Researcher: How does a small helical binder grip a surface where exposed hydrophobic side chains lie among charged groups and histidines? That is the problem at this site on a Corynebacterium protein containing an HNH endonuclease signature motif.

The target sequence is: MSTICGQPHPSTDIRAYTQGRDATCRWPGCTVPATRCQLDHRIEYHHGGPTSPDNLVNLCQHHHNIKTDRRIHYILDPITGTIAWLHHDGTYQLDHPTGPLATHQTHWNHTWAHYLTHQQQRTERKTSKG

The starting minibinder is: MSLFRIIRRILEAASRRGNSSYEVAEFVARSLKQEYSIIRRRSGGSGSRESREEIRRKEEVLEEKAEAFLEALRQ

Structure prediction before any mutation:
Amino acid sequence: MSTICGQPHPSTDIRAYTQGRDATCRWPGCTVPATRCQLDHRIEYHHGGPTSPDNLVNLCQHHHNIKTDRRIHYILDPITGTIAWLHHDGTYQLDHPTGPLATHQTHWNHTWAHYLTHQQQRTERKTSKG
Amino acid sequence: MSLFRIIRRILEAASRRGNSSYEVAEFVARSLKQEYSIIRRRSGGSGSRESREEIRRKEEVLEEKAEAFLEALRQ
Repeated sequence: MSTICGQPHPSTDIRAYTQGRDATCRWPGCTVPATRCQLDHRIEYHHGGPTSPDNLVNLCQHHHNIKTDRRIHYILDPITGTIAWLHHDGTYQLDHPTGPLATHQTHWNHTWAHYLTHQQQRTERKTSKG
Repeated sequence: MSLFRIIRRILEAASRRGNSSYEVAEFVARSLKQEYSIIRRRSGGSGSRESREEIRRKEEVLEEKAEAFLEALRQ
């Protein structure tokens, strides 16, 4: 069953863009390459979170598990890709995207919107199933 | 108690700390307002899947994030 708001699993293009943006796991100080990371939804898919780069963060399995198990929160700037990690000791720490595509997130968001429009148009023109 | 009151406090606290703290507070406010908007539209405009309780729980998580950031600004 398809969804109008996108799919829970990111496309190859979205995954590639986020890897070029993040370069590594976004946990502060982590050096695991983004190509070996999982994509975390800032807003969970079942809560209406889009599967788009402004809602996706690369985390290695280790830090993804830590975030989930310890219920650690972060705040993602949808425009720049900067993350504020909220630590249990009442401090915060910034992590900036370091990849070659880090300054292009706004452009990708426009491209993604265009992609969704094209997919809708293709589906409507080729309605072979009801 | 509302998310927007906490955001206002965040911006006020950050302005007292300086320009770099204020810039961070601005993106924090932007991100939290976006999350709130998504939660409210999904819950208020989508089918009958979500109760008022579930909406409130999601809002509480946003308030928790906002309060955690405000606490961090005070340190």

Modeller: Every structure and effect here comes from comparing computed models, not from measurement. The binder's second and third helices lie against the target's strands and reach toward its His47. Each mutant is compared with the parent, meaning the best design so far.

Researcher: Binder Gln34 hydrogen-bonds to target Arg42 and rests against Pro78. Is the glutamine 34 to aspartate mutant worse at binding?

Modeller: Yes, it is predicted to be far worse. Asp34 only grazes both residues, and the binder shifts. Although its charge suits arginine, aspartate is probably too short to keep the hydrogen bond.

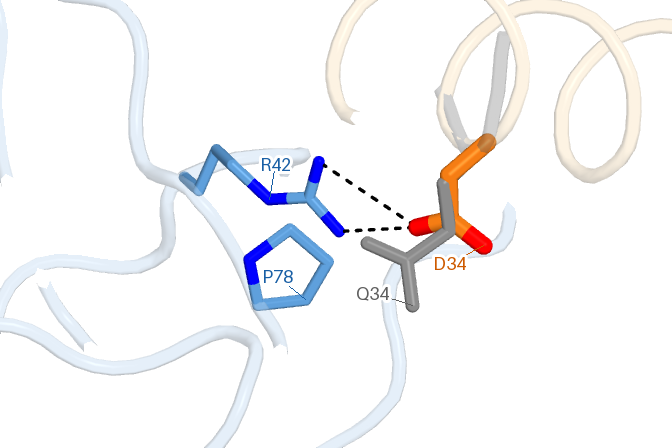
Glutamine 34 to aspartate beside target Arg42 and Pro78, with the old binder overlaid on the new pose, the old side chain gray, the new orange and target residues blue. Dashes in these pictures mark polar contacts in a single prediction; some don't hold up in repeat predictions, and the text doesn't count them.

Researcher: Binder Phe27 covers target Ile75, Asp77, Thr82, Ala84 and Leu94, and binder Val28 also meets Ile75. Weaker or stronger with phenylalanine 27 to leucine plus valine 28 to methionine?

Modeller: Much weaker, by prediction, and no reliable binding arrangement emerges. Leucine may cover too little of this broad patch, or methionine may crowd it; the two effects cannot be separated.

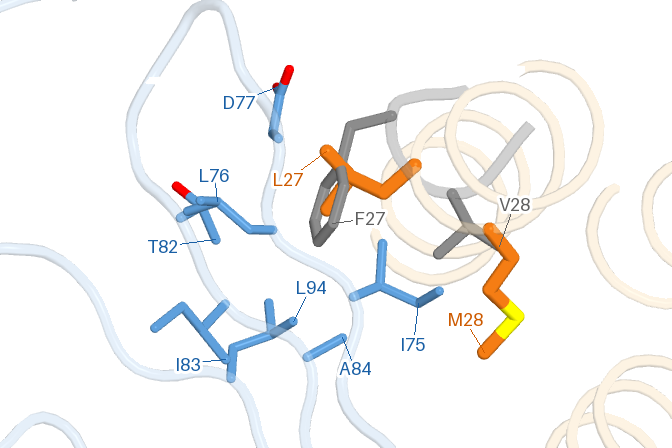
Phenylalanine 27 to leucine and valine 28 to methionine, with target Ile75, Asp77, Thr82, Ala84 and Leu94.

Researcher: Binder Arg30 forms a salt bridge with target Asp77 and touches Ile79, while binder Phe69 lies against target Leu86 and Tyr92. Does arginine 30 to lysine with phenylalanine 69 to methionine give a stronger binder?

Modeller: No, a far weaker one is predicted, with its placement uncertain. Charge and hydrophobicity survive, so arginine's reach, the ring's shape or both may matter.

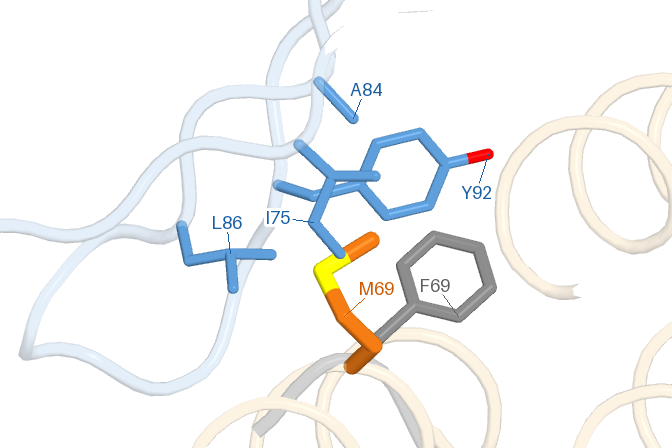
Phenylalanine 69 to methionine, overlaid on the parent's pose near target Leu86 and Tyr92.

Researcher: Ala68, on the binder's third helix, just brushes target Leu86. Any binding benefit from alanine 68 to methionine?

Modeller: Yes, a predicted benefit, and this mutant becomes the parent. Met68 settles against target Leu86 and His88. Its long, flexible, nonpolar side chain probably fills space that alanine leaves open.

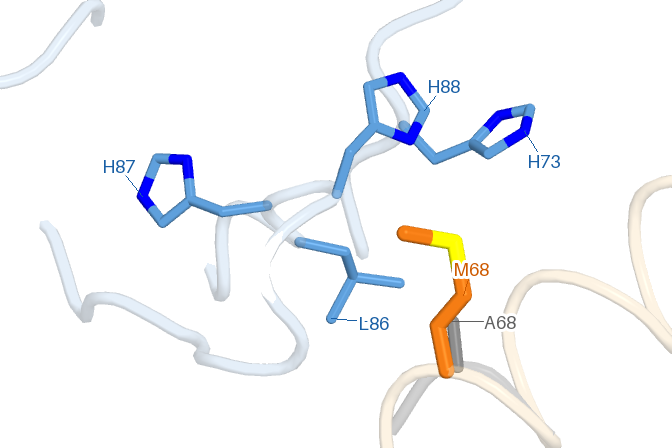
Alanine 68 to methionine, with target Leu86 and His88.

Researcher: Binder Lys65 runs along target His73, Ile75 and Leu86 and hydrogen-bonds to the backbone of Tyr74. True or false: lysine 65 to alanine weakens binding.

Modeller: True, modelled binding becomes much weaker, with no dependable pose. Lysine offers a hydrocarbon stem for packing and an amine for hydrogen bonding, and alanine likely replaces neither.

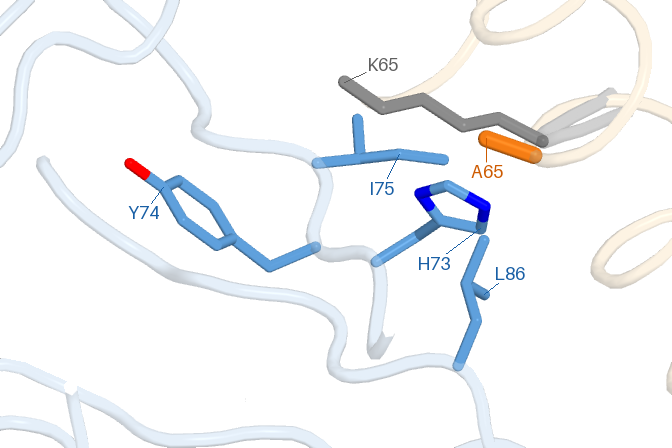
Lysine 65 to alanine, overlaid on the parent's pose near target His73, Tyr74, Ile75 and Leu86.

Researcher: Binder Phe27 covers the patch around target Ala84, and binder Ala72 sits against target Thr91 and Tyr92. What does phenylalanine 27 to alanine plus alanine 72 to tyrosine do to affinity?

Modeller: It sharply reduces predicted affinity and leaves the contacts uncertain. Removing one ring may open a cavity, and adding the other may crowd a close fit. Either could be responsible.

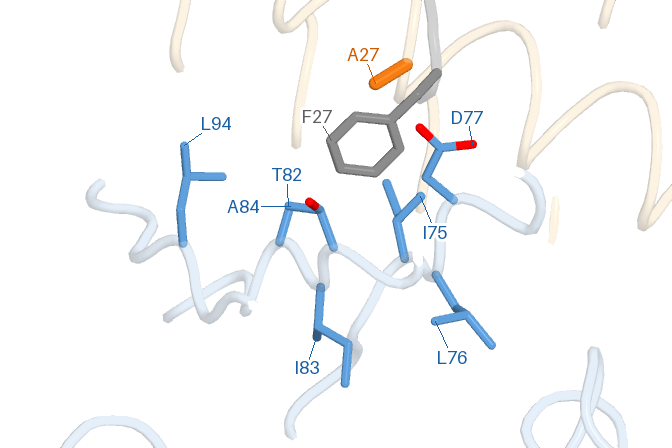
Phenylalanine 27 to alanine, with target Ile75, Thr82, Ala84 and Leu94.

Researcher: Binder Glu35 touches target Arg42 and Ile43. Is the mutant with glutamate 35 to phenylalanine, plus alanine 72 to threonine beside target Thr91 and Tyr92, worse at binding?

Modeller: Yes, far worse in the prediction, and it cannot be placed with confidence. Losing a negative charge beside arginine could hurt, as could a branched side chain in alanine's place.

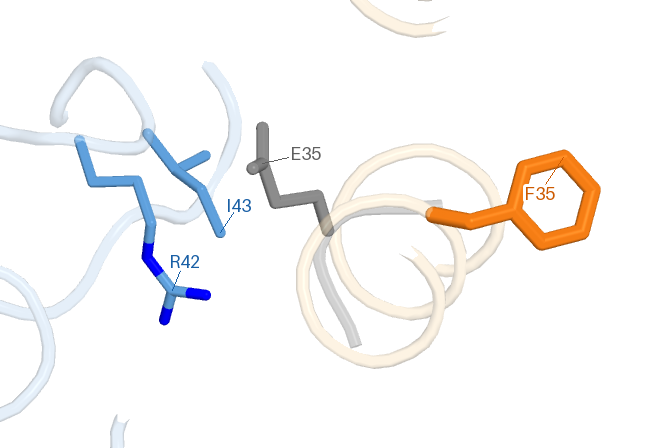
Glutamate 35 to phenylalanine, overlaid on the parent's pose near target Arg42 and Ile43.

Researcher: Binder Met68 meets target Leu86 and His88, a helical turn from where Ala72 meets target Thr91 and Tyr92. Weaker or stronger with methionine 68 to tryptophan and alanine 72 to tyrosine?

Modeller: Computed binding is much weaker. No trustworthy arrangement shows why, but one or both bulky rings may hold the helix away from the strands.

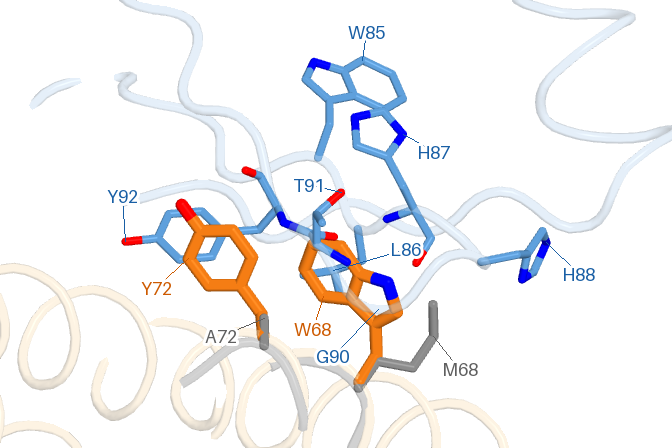
Methionine 68 to tryptophan and alanine 72 to tyrosine, overlaid on the parent's pose near target Leu86, His88, Thr91 and Tyr92.

Researcher: Does alanine 72 to arginine alone, at that contact with target Thr91 and Tyr92, make a stronger binder?

Modeller: No, it is expected to bind far more weakly, and its pose is unresolved. This isolates position 72, where a long, charged side chain seems ill suited to a spot that fits a methyl group.

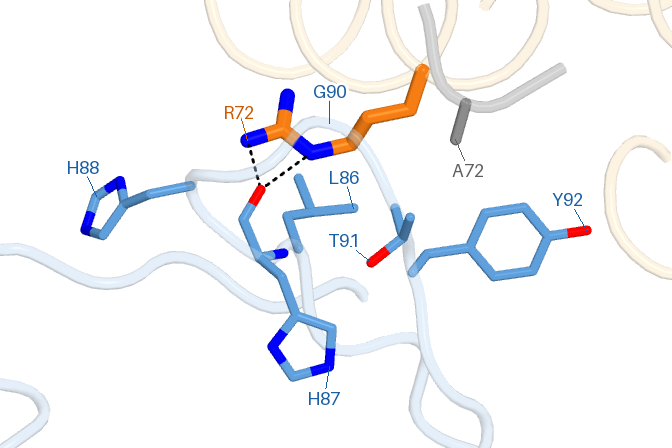
Alanine 72 to arginine, with target Leu86, Gly90, Thr91 and Tyr92.

Researcher: Binder Ser31 hydrogen-bonds to target Arg42 and the backbone of Leu76, while binder Ile55 has no steady target contact. Any benefit from serine 31 to alanine with isoleucine 55 to tyrosine?

Modeller: Yes, predicted binding improves, and both substitutions join the parent. Tyr55 lies against target His47. Ala31 only skims target Arg42 and the stretch from Ile75 to Pro78, and binder Phe27 loses contact with Ile75. The new aromatic contact may outweigh the lost hydrogen bonds, or alanine may steady the helix; neither substitution can take the credit alone.

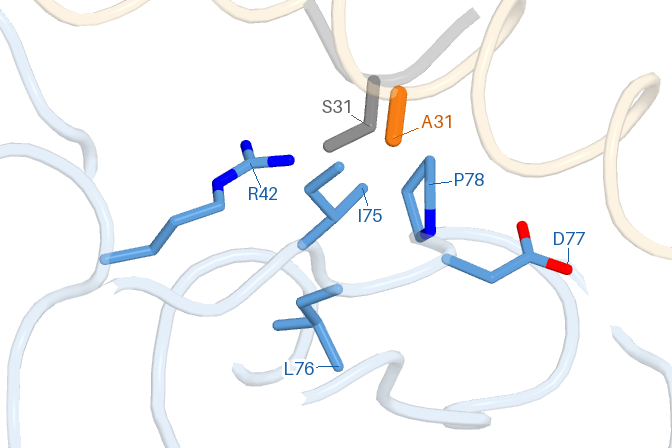
Serine 31 to alanine, with target Arg42, Ile75, Leu76, Asp77 and Pro78.

Researcher: Binder Glu35 contacts target Arg42 and Ile43, and the binder's own Arg42 meets target His47 and Gly48. True or false: glutamate 35 to lysine plus arginine 42 to tryptophan weakens binding.

Modeller: True, the predicted loss is large, with no settled pose. Lysine may repel the target's Arg42, and tryptophan may be too bulky beside its Gly48.

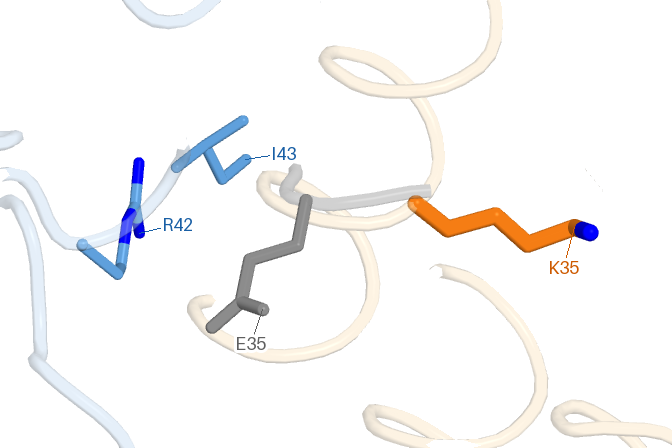
Glutamate 35 to lysine, overlaid on the parent's pose near target Arg42 and Ile43.

Researcher: Binder Ala72 still rests against target Thr91 and Tyr92. What does alanine 72 to phenylalanine do to affinity?

Modeller: It reduces modelled affinity. Phe72 reaches target Leu86 and Gly90 as well as Thr91 and Tyr92, but binder Phe69 loses its contact with Leu86. The ring apparently gains contacts by disturbing a neighbour's fit.

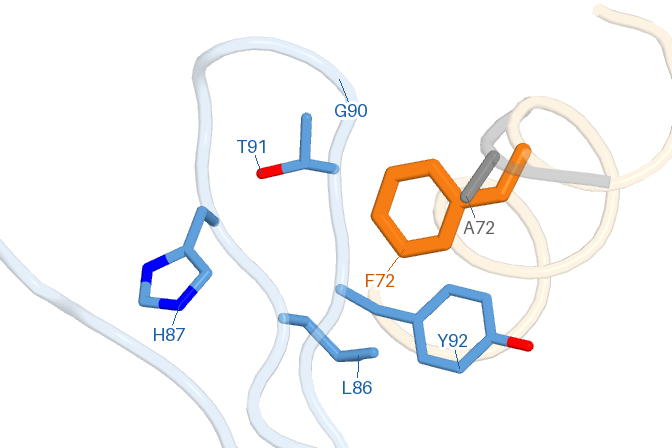
Alanine 72 to phenylalanine, with target Leu86, Gly90, Thr91 and Tyr92.

Researcher: Binder Arg42 touches target His47 and Gly48, while binder Lys58 touches His47 and forms a salt bridge with target Glu44. Is the mutant with arginine 42 to leucine and lysine 58 to leucine worse at binding?

Modeller: No, it is predicted to be better and becomes the parent. Leu42 keeps the Gly48 contact and Leu58 the His47 contact, although the salt bridge goes and binder Val28 parts from target Ile75. The contacts alone do not explain the gain. Perhaps nonpolar, helix-favoring leucine suits one or both positions better than a flexible cation.

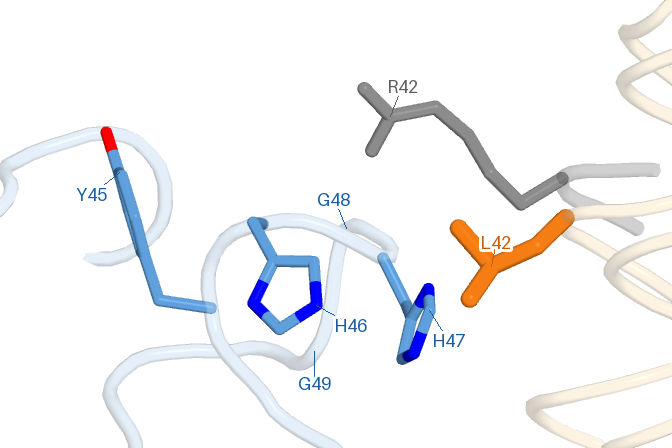
Arginine 42 to leucine in the binder, with target His46, His47 and Gly48.

Researcher: Binder Phe27 now covers target Asp77, Thr82, Ala84 and Leu94, and binder Leu58 meets target His47. Weaker or stronger with phenylalanine 27 to glutamate and leucine 58 to valine?

Modeller: Far weaker, as computed, and without a credible pose. Glutamate would bring negative charge onto a partly hydrophobic patch beside Asp77, while valine may fall short of His47.

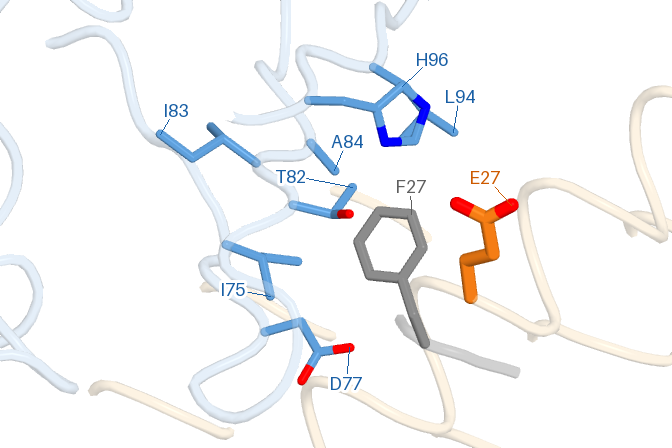
Phenylalanine 27 to glutamate, with target Asp77, Thr82, Ala84 and Leu94.

Researcher: Binder Glu54 touches and hydrogen-bonds to target His47. Binder Lys65 still engages target His73, Ile75, Leu86 and the Tyr74 backbone. Does glutamate 54 to tyrosine with lysine 65 to glutamate give a stronger binder?

Modeller: No, predicted binding is much weaker, and the new contacts are unclear. Glutamate cannot donate lysine's hydrogen bond to the backbone, which may explain the loss, though replacing Glu54 could contribute.

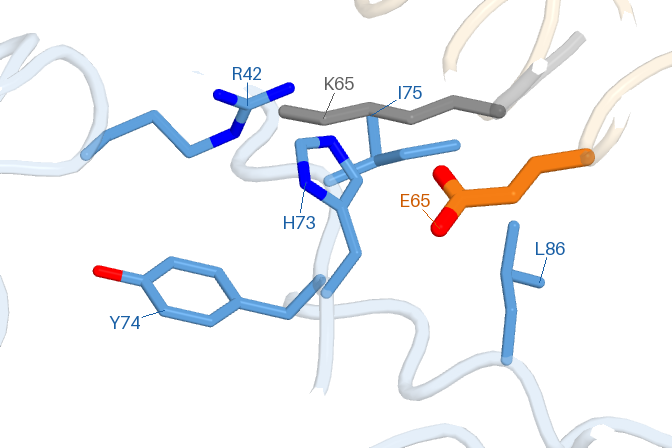
Lysine 65 to glutamate, with target His73, Tyr74, Ile75 and Leu86.

Researcher: Binder Glu71 scarcely reaches target Gly90. Any benefit from glutamate 71 to leucine?

Modeller: Neither benefit nor harm to speak of is predicted, so the parent stays. Leu71 also just brushes Gly90, suggesting that this position is too peripheral for the substitution to matter.

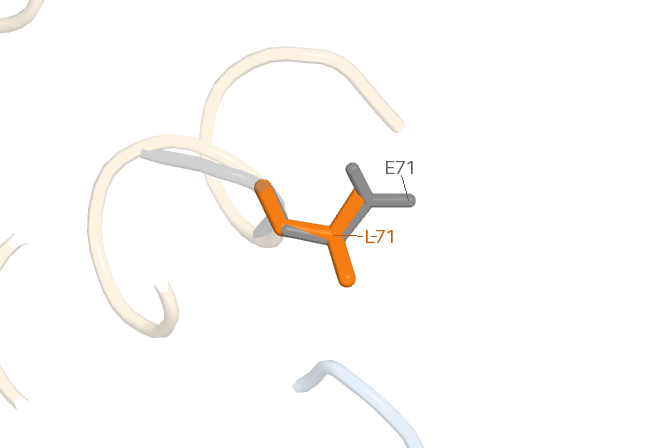
Glutamate 71 to leucine, with no target residue close enough to be drawn.

Researcher: Which design is best overall?

Modeller: The one carrying Ala31, Leu42, Tyr55, Leu58 and Met68. It is predicted to bind far better than the starting design, with a confidently modelled interface.

Its sequence is: MSLFRIIRRILEAASRRGNSSYEVAEFVARALKQEYSIIRRLSGGSGSRESREEYRRLEEVLEEKAEMFLEALRQ

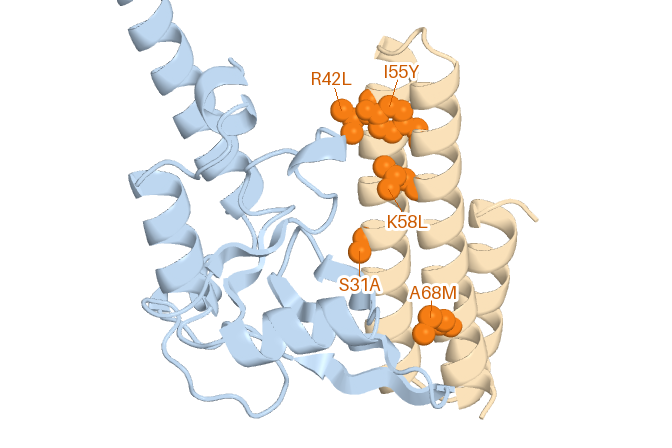
The whole final complex, with the target pale blue, the binder pale orange and side chains that differ from the start as orange spheres.

Researcher: What does this target want from a binder?

Modeller: The predictions favor a fitted hydrophobic face over the target's strands, supplied by binder Val24, Phe27, Met68 and Phe69, with a small alanine at 72. The case for the two phenylalanines rests on paired substitutions, and that for Val24 on contacts alone.

They also favor polar side chains with enough reach: binder Lys65 to the target's Tyr74 backbone, and binder Gln34 to target Arg42 and, in the final design, Asp54. Binder Arg30 and Glu35 form salt bridges with target Asp77 and Arg42 respectively, though neither is tested alone.

Around target His47 and Gly48, the favored binder has leucines at 42 and 58, along with Tyr55, which arrives with Ala31 and ends up hydrogen-bonded to the His47 backbone. The predictions argue against shortening Gln34 or Lys65 and against bulk at 72, and, less directly, against removing the ring at 27 or reversing the charge at 35 or 65.